# Shaping a minibinder for an Armillaria DUF6699 protein

The target is a DUF6699 domain-containing protein from the fungus Armillaria, possibly just one domain of it. The binder has 80 residues.

Target sequence: MRGSWHLLYDVITRRFASQPRCDFNELAVQPPVKYLKINLGYALPPIIVYSRSDVAAGVTLQDIFQELFNVFKTKVPPNVFSAMSKPVQTIATEQFKKRTNGKGNVYHDGTLWSDFLGPNRYFAGLSRRAKDDAWDAWFVPGPQ

Starting binder: DEEENEELREELLDFIPEILRSLFRGRQISVALYTKTSDEDEAYAIADELRIIDPSVVGAVVRKKDGKFRVYVFRRRASQ

Modelled complex:
């Protein structure tokens, strides 16, 4: 049986690892909040996810999934890319080449933020930092 | 090996997203202490970079204990 791996959200394709059984209008956290500050990790600025529905009590799963998709499809500015460590630049360039089938010029076309996820492209949820009100996002490989 | 410390595993359950807790309890995700540092910014930088450069890493957490910042790394175990 494939436990919780099948509920993971692929931020690149907007598909789940399996058919979701949850209501996307469910609240993302308890107690409800009007916004969530989410850390995405290395080099990405934190994002703020706002509640989009006037009738929902707060930020929903749909609000999070939509914002993750939007952010990860965004191009990385060249000055931000060039400031990264060489190992990180190498990983992102490799993912760029895979995504483009070796076509294109990383310096001309630029990487997407999704190129920095490597094999870990499935959103697996949030955890609280001990220090502040921000949440940390976790990304994992899909089921195999 | 830090994987053998059951007390550590119980303490860290609350720092893992709920969806992953069954995999951790089932030992499909392992945890180990990677490093200690007195520099908080260094600890978070190490945790962040490992998630990108090491394909086996699925997450990392930073815990302050005894005046040091400890970086615990969660790894997906290879399966058959």
């Amino acid at each position: 049986m494939r436990g919780s791996w099948h509920l993971l959200y692929d931020v690149i394709t907007r598909r789940f690892a399996s058919q979701p059984r949850c209501d996307f209008n469910e609240l993302a956290v308890q107690p409800p909040v009007k916004y969530l500050k989410i850390n995405l990790g290395y080099a990405l600025p934190p994002i703020i996810v706002y509640s989009r529905s006037d009738v929902a009590a707060g930020v929903t799963l749909q609000d999070i999934f939509q914002e993750l998709f939007n952010v990860f499809k965004t191009k990385v500015p060249p000055n931000v890319f060039s400031a990264m460590s060489k190992p990180v630049q190498t990983i992102a360039t490799e993912q760029f080449k895979k995504r483009t089938n070796g076509k294109g010029n990383v310096y001309h076309d630029g990487t997407l933020w999704s190129d920095f996820l490597g094999p870990n492209r499935y959103f697996a949820g949030l955890s609280r930092r001990a220090k502040d009100d921000a949440w940390d996002a976790w990304f994992v490989p899909g089921p195999q | 090996d830090e994987e053998e410390n059951e007390e550590l595993r119980e303490e860290l359950l609350d720092f893992i997203p709920e969806i992953l807790r069954s995999l951790f309890r089932g030992r499909q995700i392992s945890v180990a202490l990677y490093t200690k540092t007195s520099d908080e910014d260094e600890a978070y930088a190490i945790a962040d970079e490992l998630r990108i450069i090491d394909p086996s890493v699925v997450g990392a957490v930073v815990r302050k204990k005894d005046g040091k910042f400890r970086v615990y790394v969660f790894r997906r175990r290879a399966s058959q």

The target's site includes strands carrying A124, W138 and V140, a helical stretch with P87, V88 and I91, and loops bearing L8, Y42 and K131. Every structure and binding outcome here is computed, not measured. Each trial mutates the best design so far and is compared with it.

## Trial 1

Are I19L and S22Q expected to enhance or reduce affinity?

Prediction: neither, so they are dropped. In the binder's second helix, L19 keeps isoleucine's contacts with target L8 and A124, and Q22 adds a hydrogen bond to target H6. Binder L20 loses target V140, which may offset that addition.

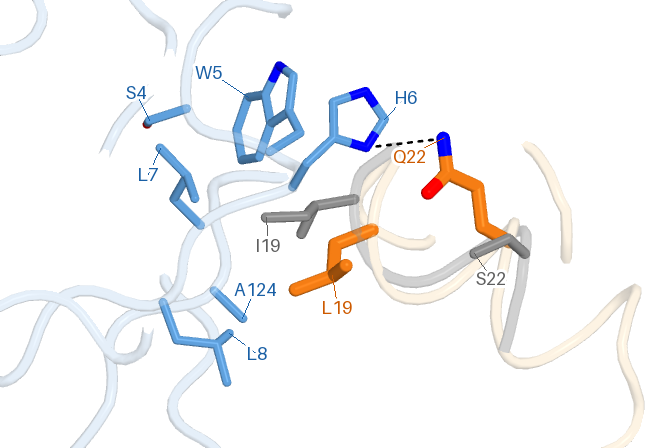
I19L and S22Q near target H6, L8 and A124, with old side chains gray, new ones orange and target residues blue. These views use one predicted model apiece and draw its polar contacts as dashes; a bond that most other predictions lack is treated as absent in the text.

## Trial 2

Would you call P17E with I52E a predicted gain or loss?

Prediction: a large loss. Binder P17, in a loop, rests against target G125 and W138, while I52, in the third helix, meets target Y42, V88 and I91. The variant cannot be placed reliably, plausibly because both mutations bring charge to nonpolar surfaces.

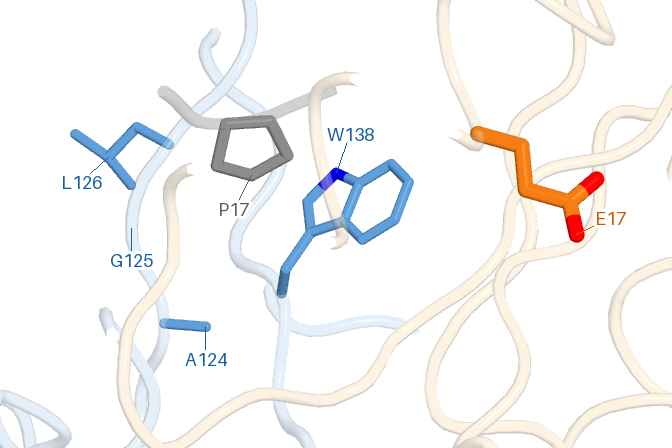
P17E laid onto the earlier design's pose, near target G125 and W138.

## Trial 3

Following D48S and E49K, how does modelled binding compare?

Prediction: it is worse. In the third helix, D48 lies against target G41 and Y42, and E49 hydrogen-bonds to target S85 and touches V88. Shortening one and reversing the other's charge could disrupt these contacts, but the new pose is too uncertain to tell.

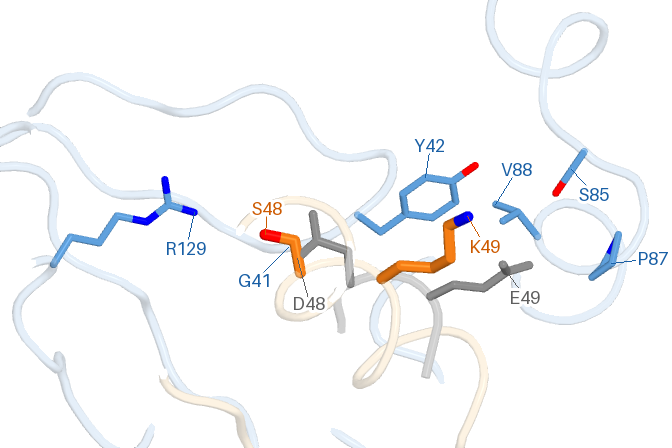
D48S and E49K near target G41, Y42, S85 and V88.

## Trial 4

Do E40T, D48L and G59M sacrifice predicted binding strength?

Prediction: no, strength is preserved, but the starting design stays. The binder shifts, with L48 meeting target Y42, V88 and I91, and M59, in the second strand, reaching target W138. T40, in the third helix, gives up a salt bridge to target K131. Added nonpolar packing may balance lost polar contacts.

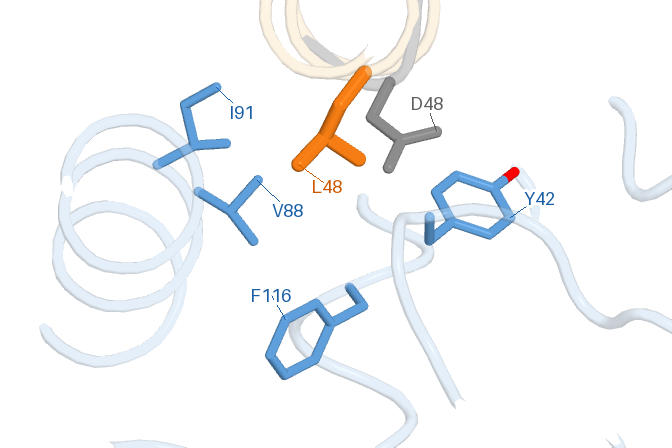
D48L near target Y42, V88 and I91, with the old binder laid onto the new pose.

## Trial 5

Are P17G, L20F and D48E expected to raise or lower affinity?

Prediction: they lower it greatly, and no dependable pose emerges. Glycine removes the proline ring from target W138, while phenylalanine adds bulk where the second helix meets target A124, W138 and V140. Either could hurt, and the longer acid at 48 cannot be judged separately.

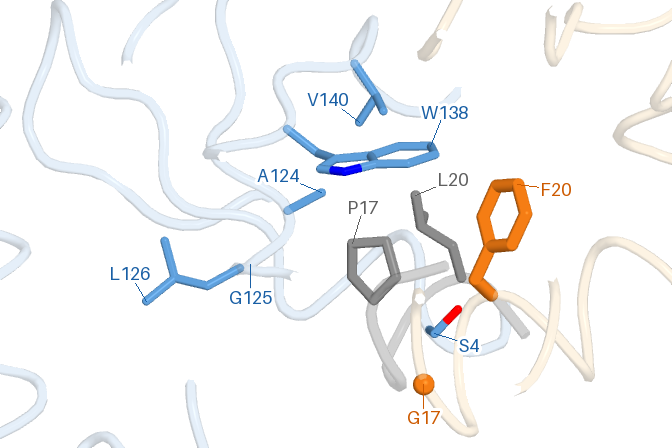
P17G and L20F laid onto the earlier design's pose, near target A124, W138 and V140.

## Trial 6

In your view, are I52V and I53L a computed gain or loss?

Prediction: a gain, and both are carried forward. The smaller V52 keeps target Y42 and V88 but leaves I91, while L53 retains target P87 and V88. The salt bridge to target K131 passes from binder E40 to D41. The helix may sit more comfortably, though the contacts show no clear cause.

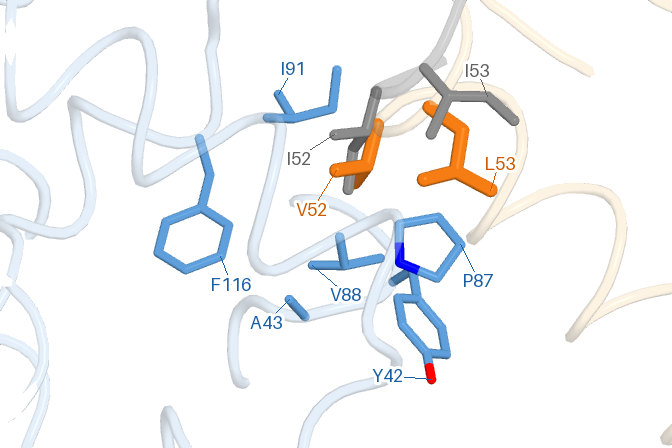
I52V and I53L near target Y42, P87, V88 and I91.

## Trial 7

After S22F, E40G and L53H, how does the binder fare in the model?

Prediction: it binds worse. F22 finds no lasting partner, and G40 only grazes target K131. H53 merely brushes target P87 and V88, which leucine covered. Polar histidine probably suits that patch poorly, and glycine may also loosen the helix.

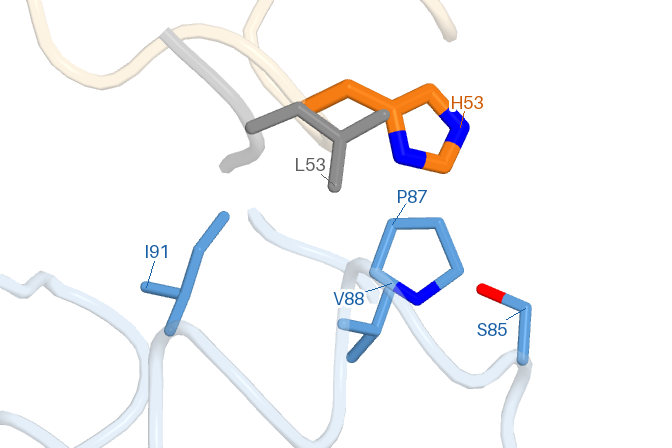
L53H near target S85, P87, V88 and I91.

## Trial 8

Do L23M and D48Q cost any predicted strength?

Prediction: no, strength holds, and the best design so far stays. In the second helix, M23 loses leucine's contact with target W5. Q48 gives up a salt bridge to target R129, but escapes the like charge of target D136 and hydrogen-bonds to the backbone of target L44. These effects may cancel.

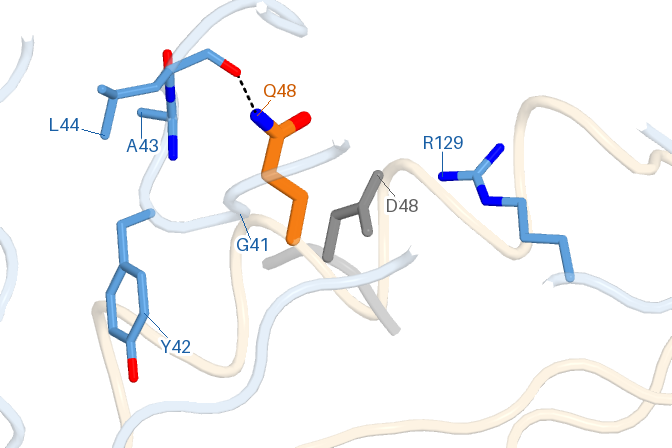
D48Q near target G41, A43, L44 and R129.

## Trial 9

Should L20F and E40F be expected to enhance or reduce affinity?

Prediction: they reduce it sharply, leaving the pose uncertain. Aromatic rings replace the leucine against target A124, W138 and V140 and the glutamate beside target K131. L20F also appears in trial 5, which suggests crowding at 20 without isolating it.

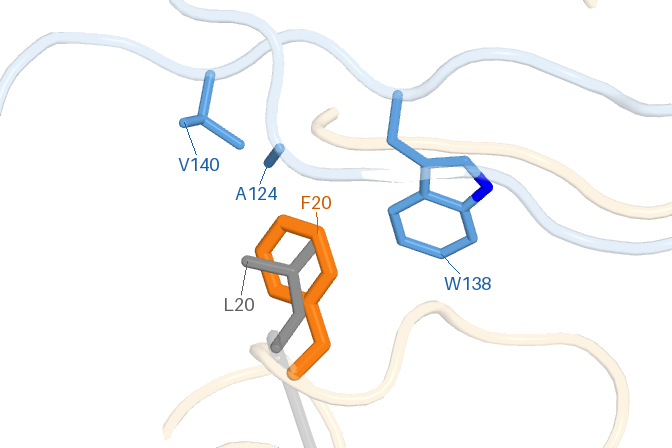
L20F near target A124, W138 and V140.

## Trial 10

Would you judge P55T with R76L a modelled gain or loss?

Prediction: a gain, and both are kept. In a loop, T55 retains proline's contact with target P119 and its backbone hydrogen bond to target N120. In the third strand, L76 meets target P141 as arginine did. Leucine may suit that nonpolar ring better, but the unchanged partners explain little.

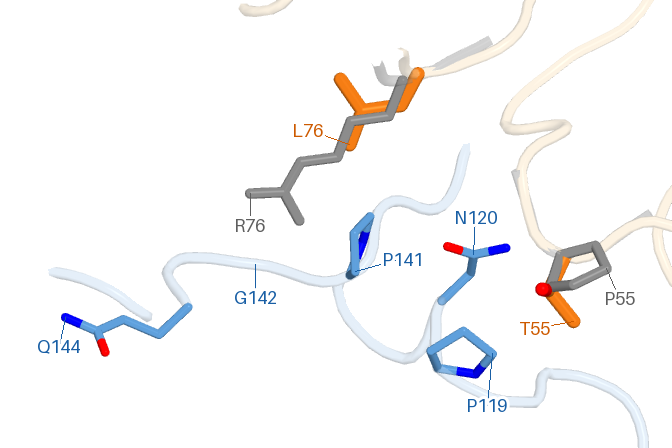
P55T and R76L near target P119, N120 and P141.

## Trial 11

With N5S, F15L and L23M, how does computed binding compare?

Prediction: it is better, and all three are carried forward. Loop position 5 stays off the interface. In the first helix, L15 trades a backbone hydrogen bond to target S127 for packing against it. M23 reaches target L8 and P143, and binder V58 gains a backbone hydrogen bond with target F139. M23 makes no steady contact in trial 8, so its role seems to depend on context.

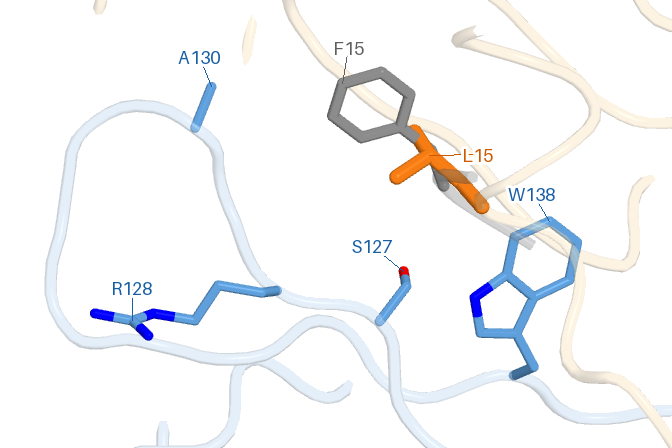
F15L near target S127, R128 and W138.

## Trial 12

Do L15T and R51I sacrifice modelled strength?

Prediction: yes, a great deal. T15 scarcely reaches target S127. In the third helix, I51 still touches target Y42 but cannot form arginine's hydrogen bond to the backbone of target A137. Binder T55 and V58 also lose their backbone hydrogen bonds, suggesting a wider loosening.

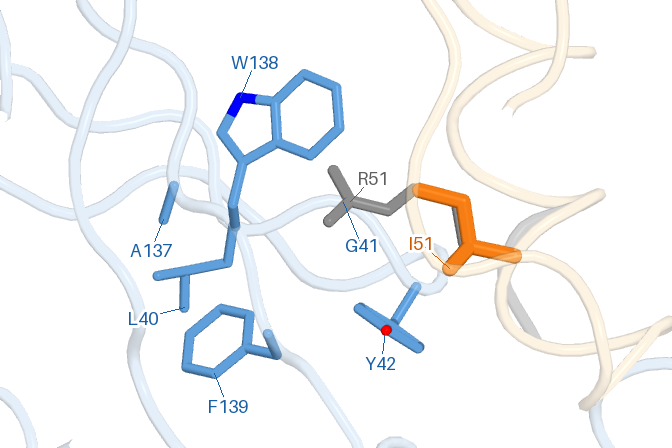
R51I near target Y42, A137 and F139.

## Trial 13

Are P17R and L20P expected to strengthen or weaken binding?

Prediction: they weaken it greatly. R17 abandons target A124, G125 and W138. The binder shifts, and P20 takes over that surface while leaving target V140. Proline lacks the backbone NH that a helix uses, so it may distort this segment.

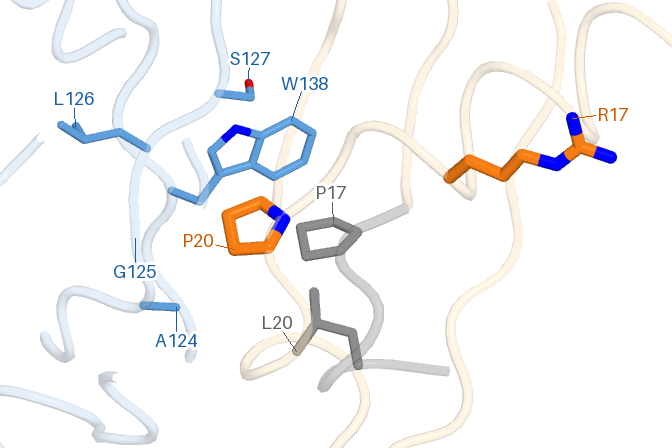
L20P and P17R near target A124, G125 and W138, with the old binder laid onto the new pose.

## Trial 14

Do I19F, L20F and V52N amount to a predicted gain or loss?

Prediction: a heavy loss. F19 adds contact with target A124 and F20 with target W138, but the pose moves. N52 trades packing against target Y42, V88 and I91 for a hydrogen bond to the Y42 backbone. The rings may displace the binder, while asparagine probably covers the nonpolar patch poorly.

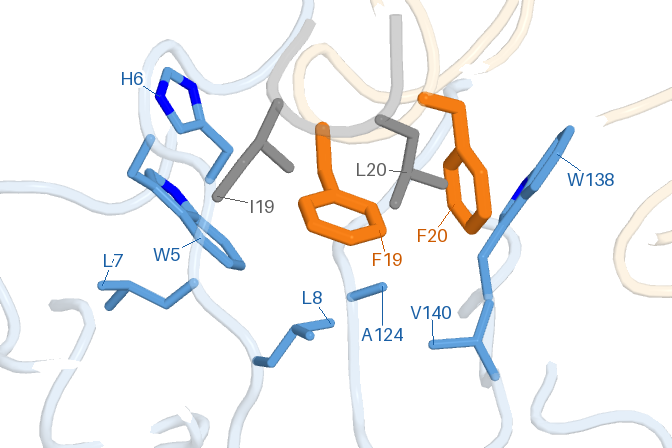
I19F and L20F near target H6, L8, A124, W138 and V140.

## Trial 15

Following E18L, R51Q and V58I, where does modelled binding stand?

Prediction: it is worse. Position 18, in the second helix, has no steady contact either way. Q51 hydrogen-bonds to the backbone of target Y42 instead of A137. In the second strand, I58 keeps target V140 but loses W138 and the F139 backbone bond. Either weakened hold on the target's strand could be responsible.

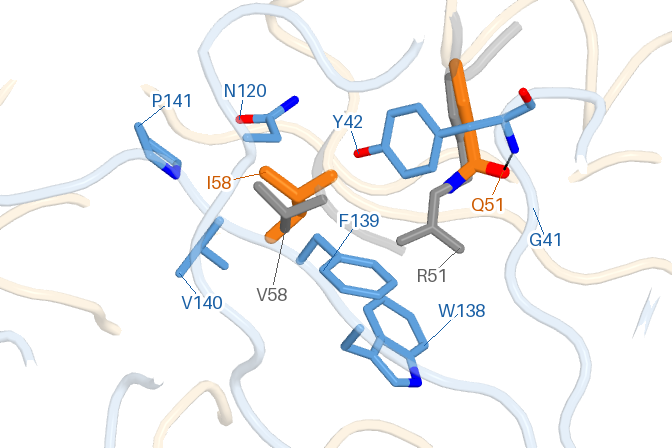
V58I and R51Q near target Y42, W138, F139 and V140.

## Trial 16

Do I19W, Y44A and R51E give up predicted strength?

Prediction: yes, strength falls. W19 hydrogen-bonds to the backbone of target W5 but leaves L8, and A44, in the third helix, loses tyrosine's contact with target R129. E51 bonds to the backbone of target Y42 rather than A137, so that bond again seems a poor substitute.

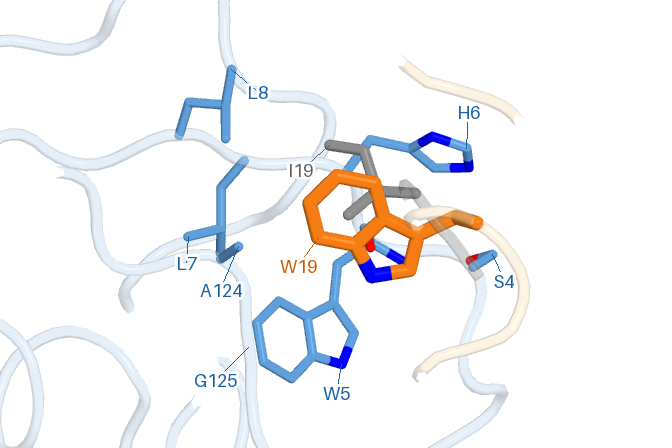
I19W near target W5, H6, L7, L8 and A124.

## What this target wants

The best design comes from trial 11 and carries N5S, F15L, L23M, I52V, I53L, P55T and R76L. It is predicted to bind far better than the start, with a confidently modelled interface.

Final binder: DEEESEELREELLDLIPEILRSMFRGRQISVALYTKTSDEDEAYAIADELRVLDTSVVGAVVRKKDGKFRVYVFRLRASQ

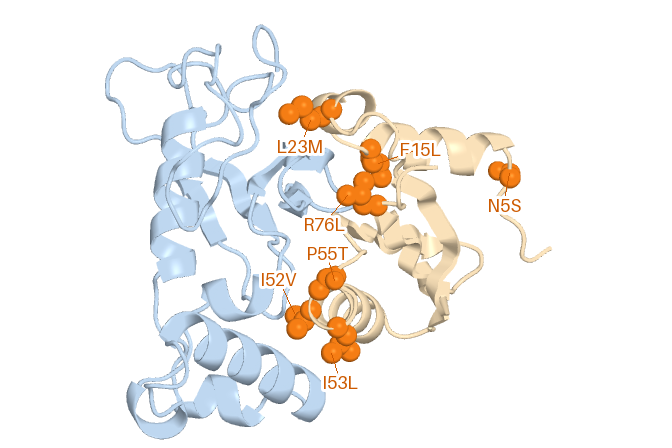
The final complex, with the target pale blue, the binder pale orange and side chains that differ from the start as orange spheres.

The predictions favor modest nonpolar side chains on two surfaces. Binder P17 and L20 cover the target's strands around A124, W138 and V140, supported by I16, V58 and F74. Binder V52 and L53 cover target Y42, P87, V88 and I91. Around them, the favored set includes L15, I19, M23, T55 and L76, although mutations made together share the credit.

The predictions also favor polar links to the target's backbone, from the side chain of binder R51 to A137 and from the backbone of binder V58 to F139. Binder position 48 is more accommodating, tolerating leucine or glutamine alongside other mutations.

They argue against replacing binder P17 or R51, putting phenylalanine or proline at 20, or placing polar side chains at 52 or 53. Every variant with such a change is predicted to bind worse, though none tests it alone.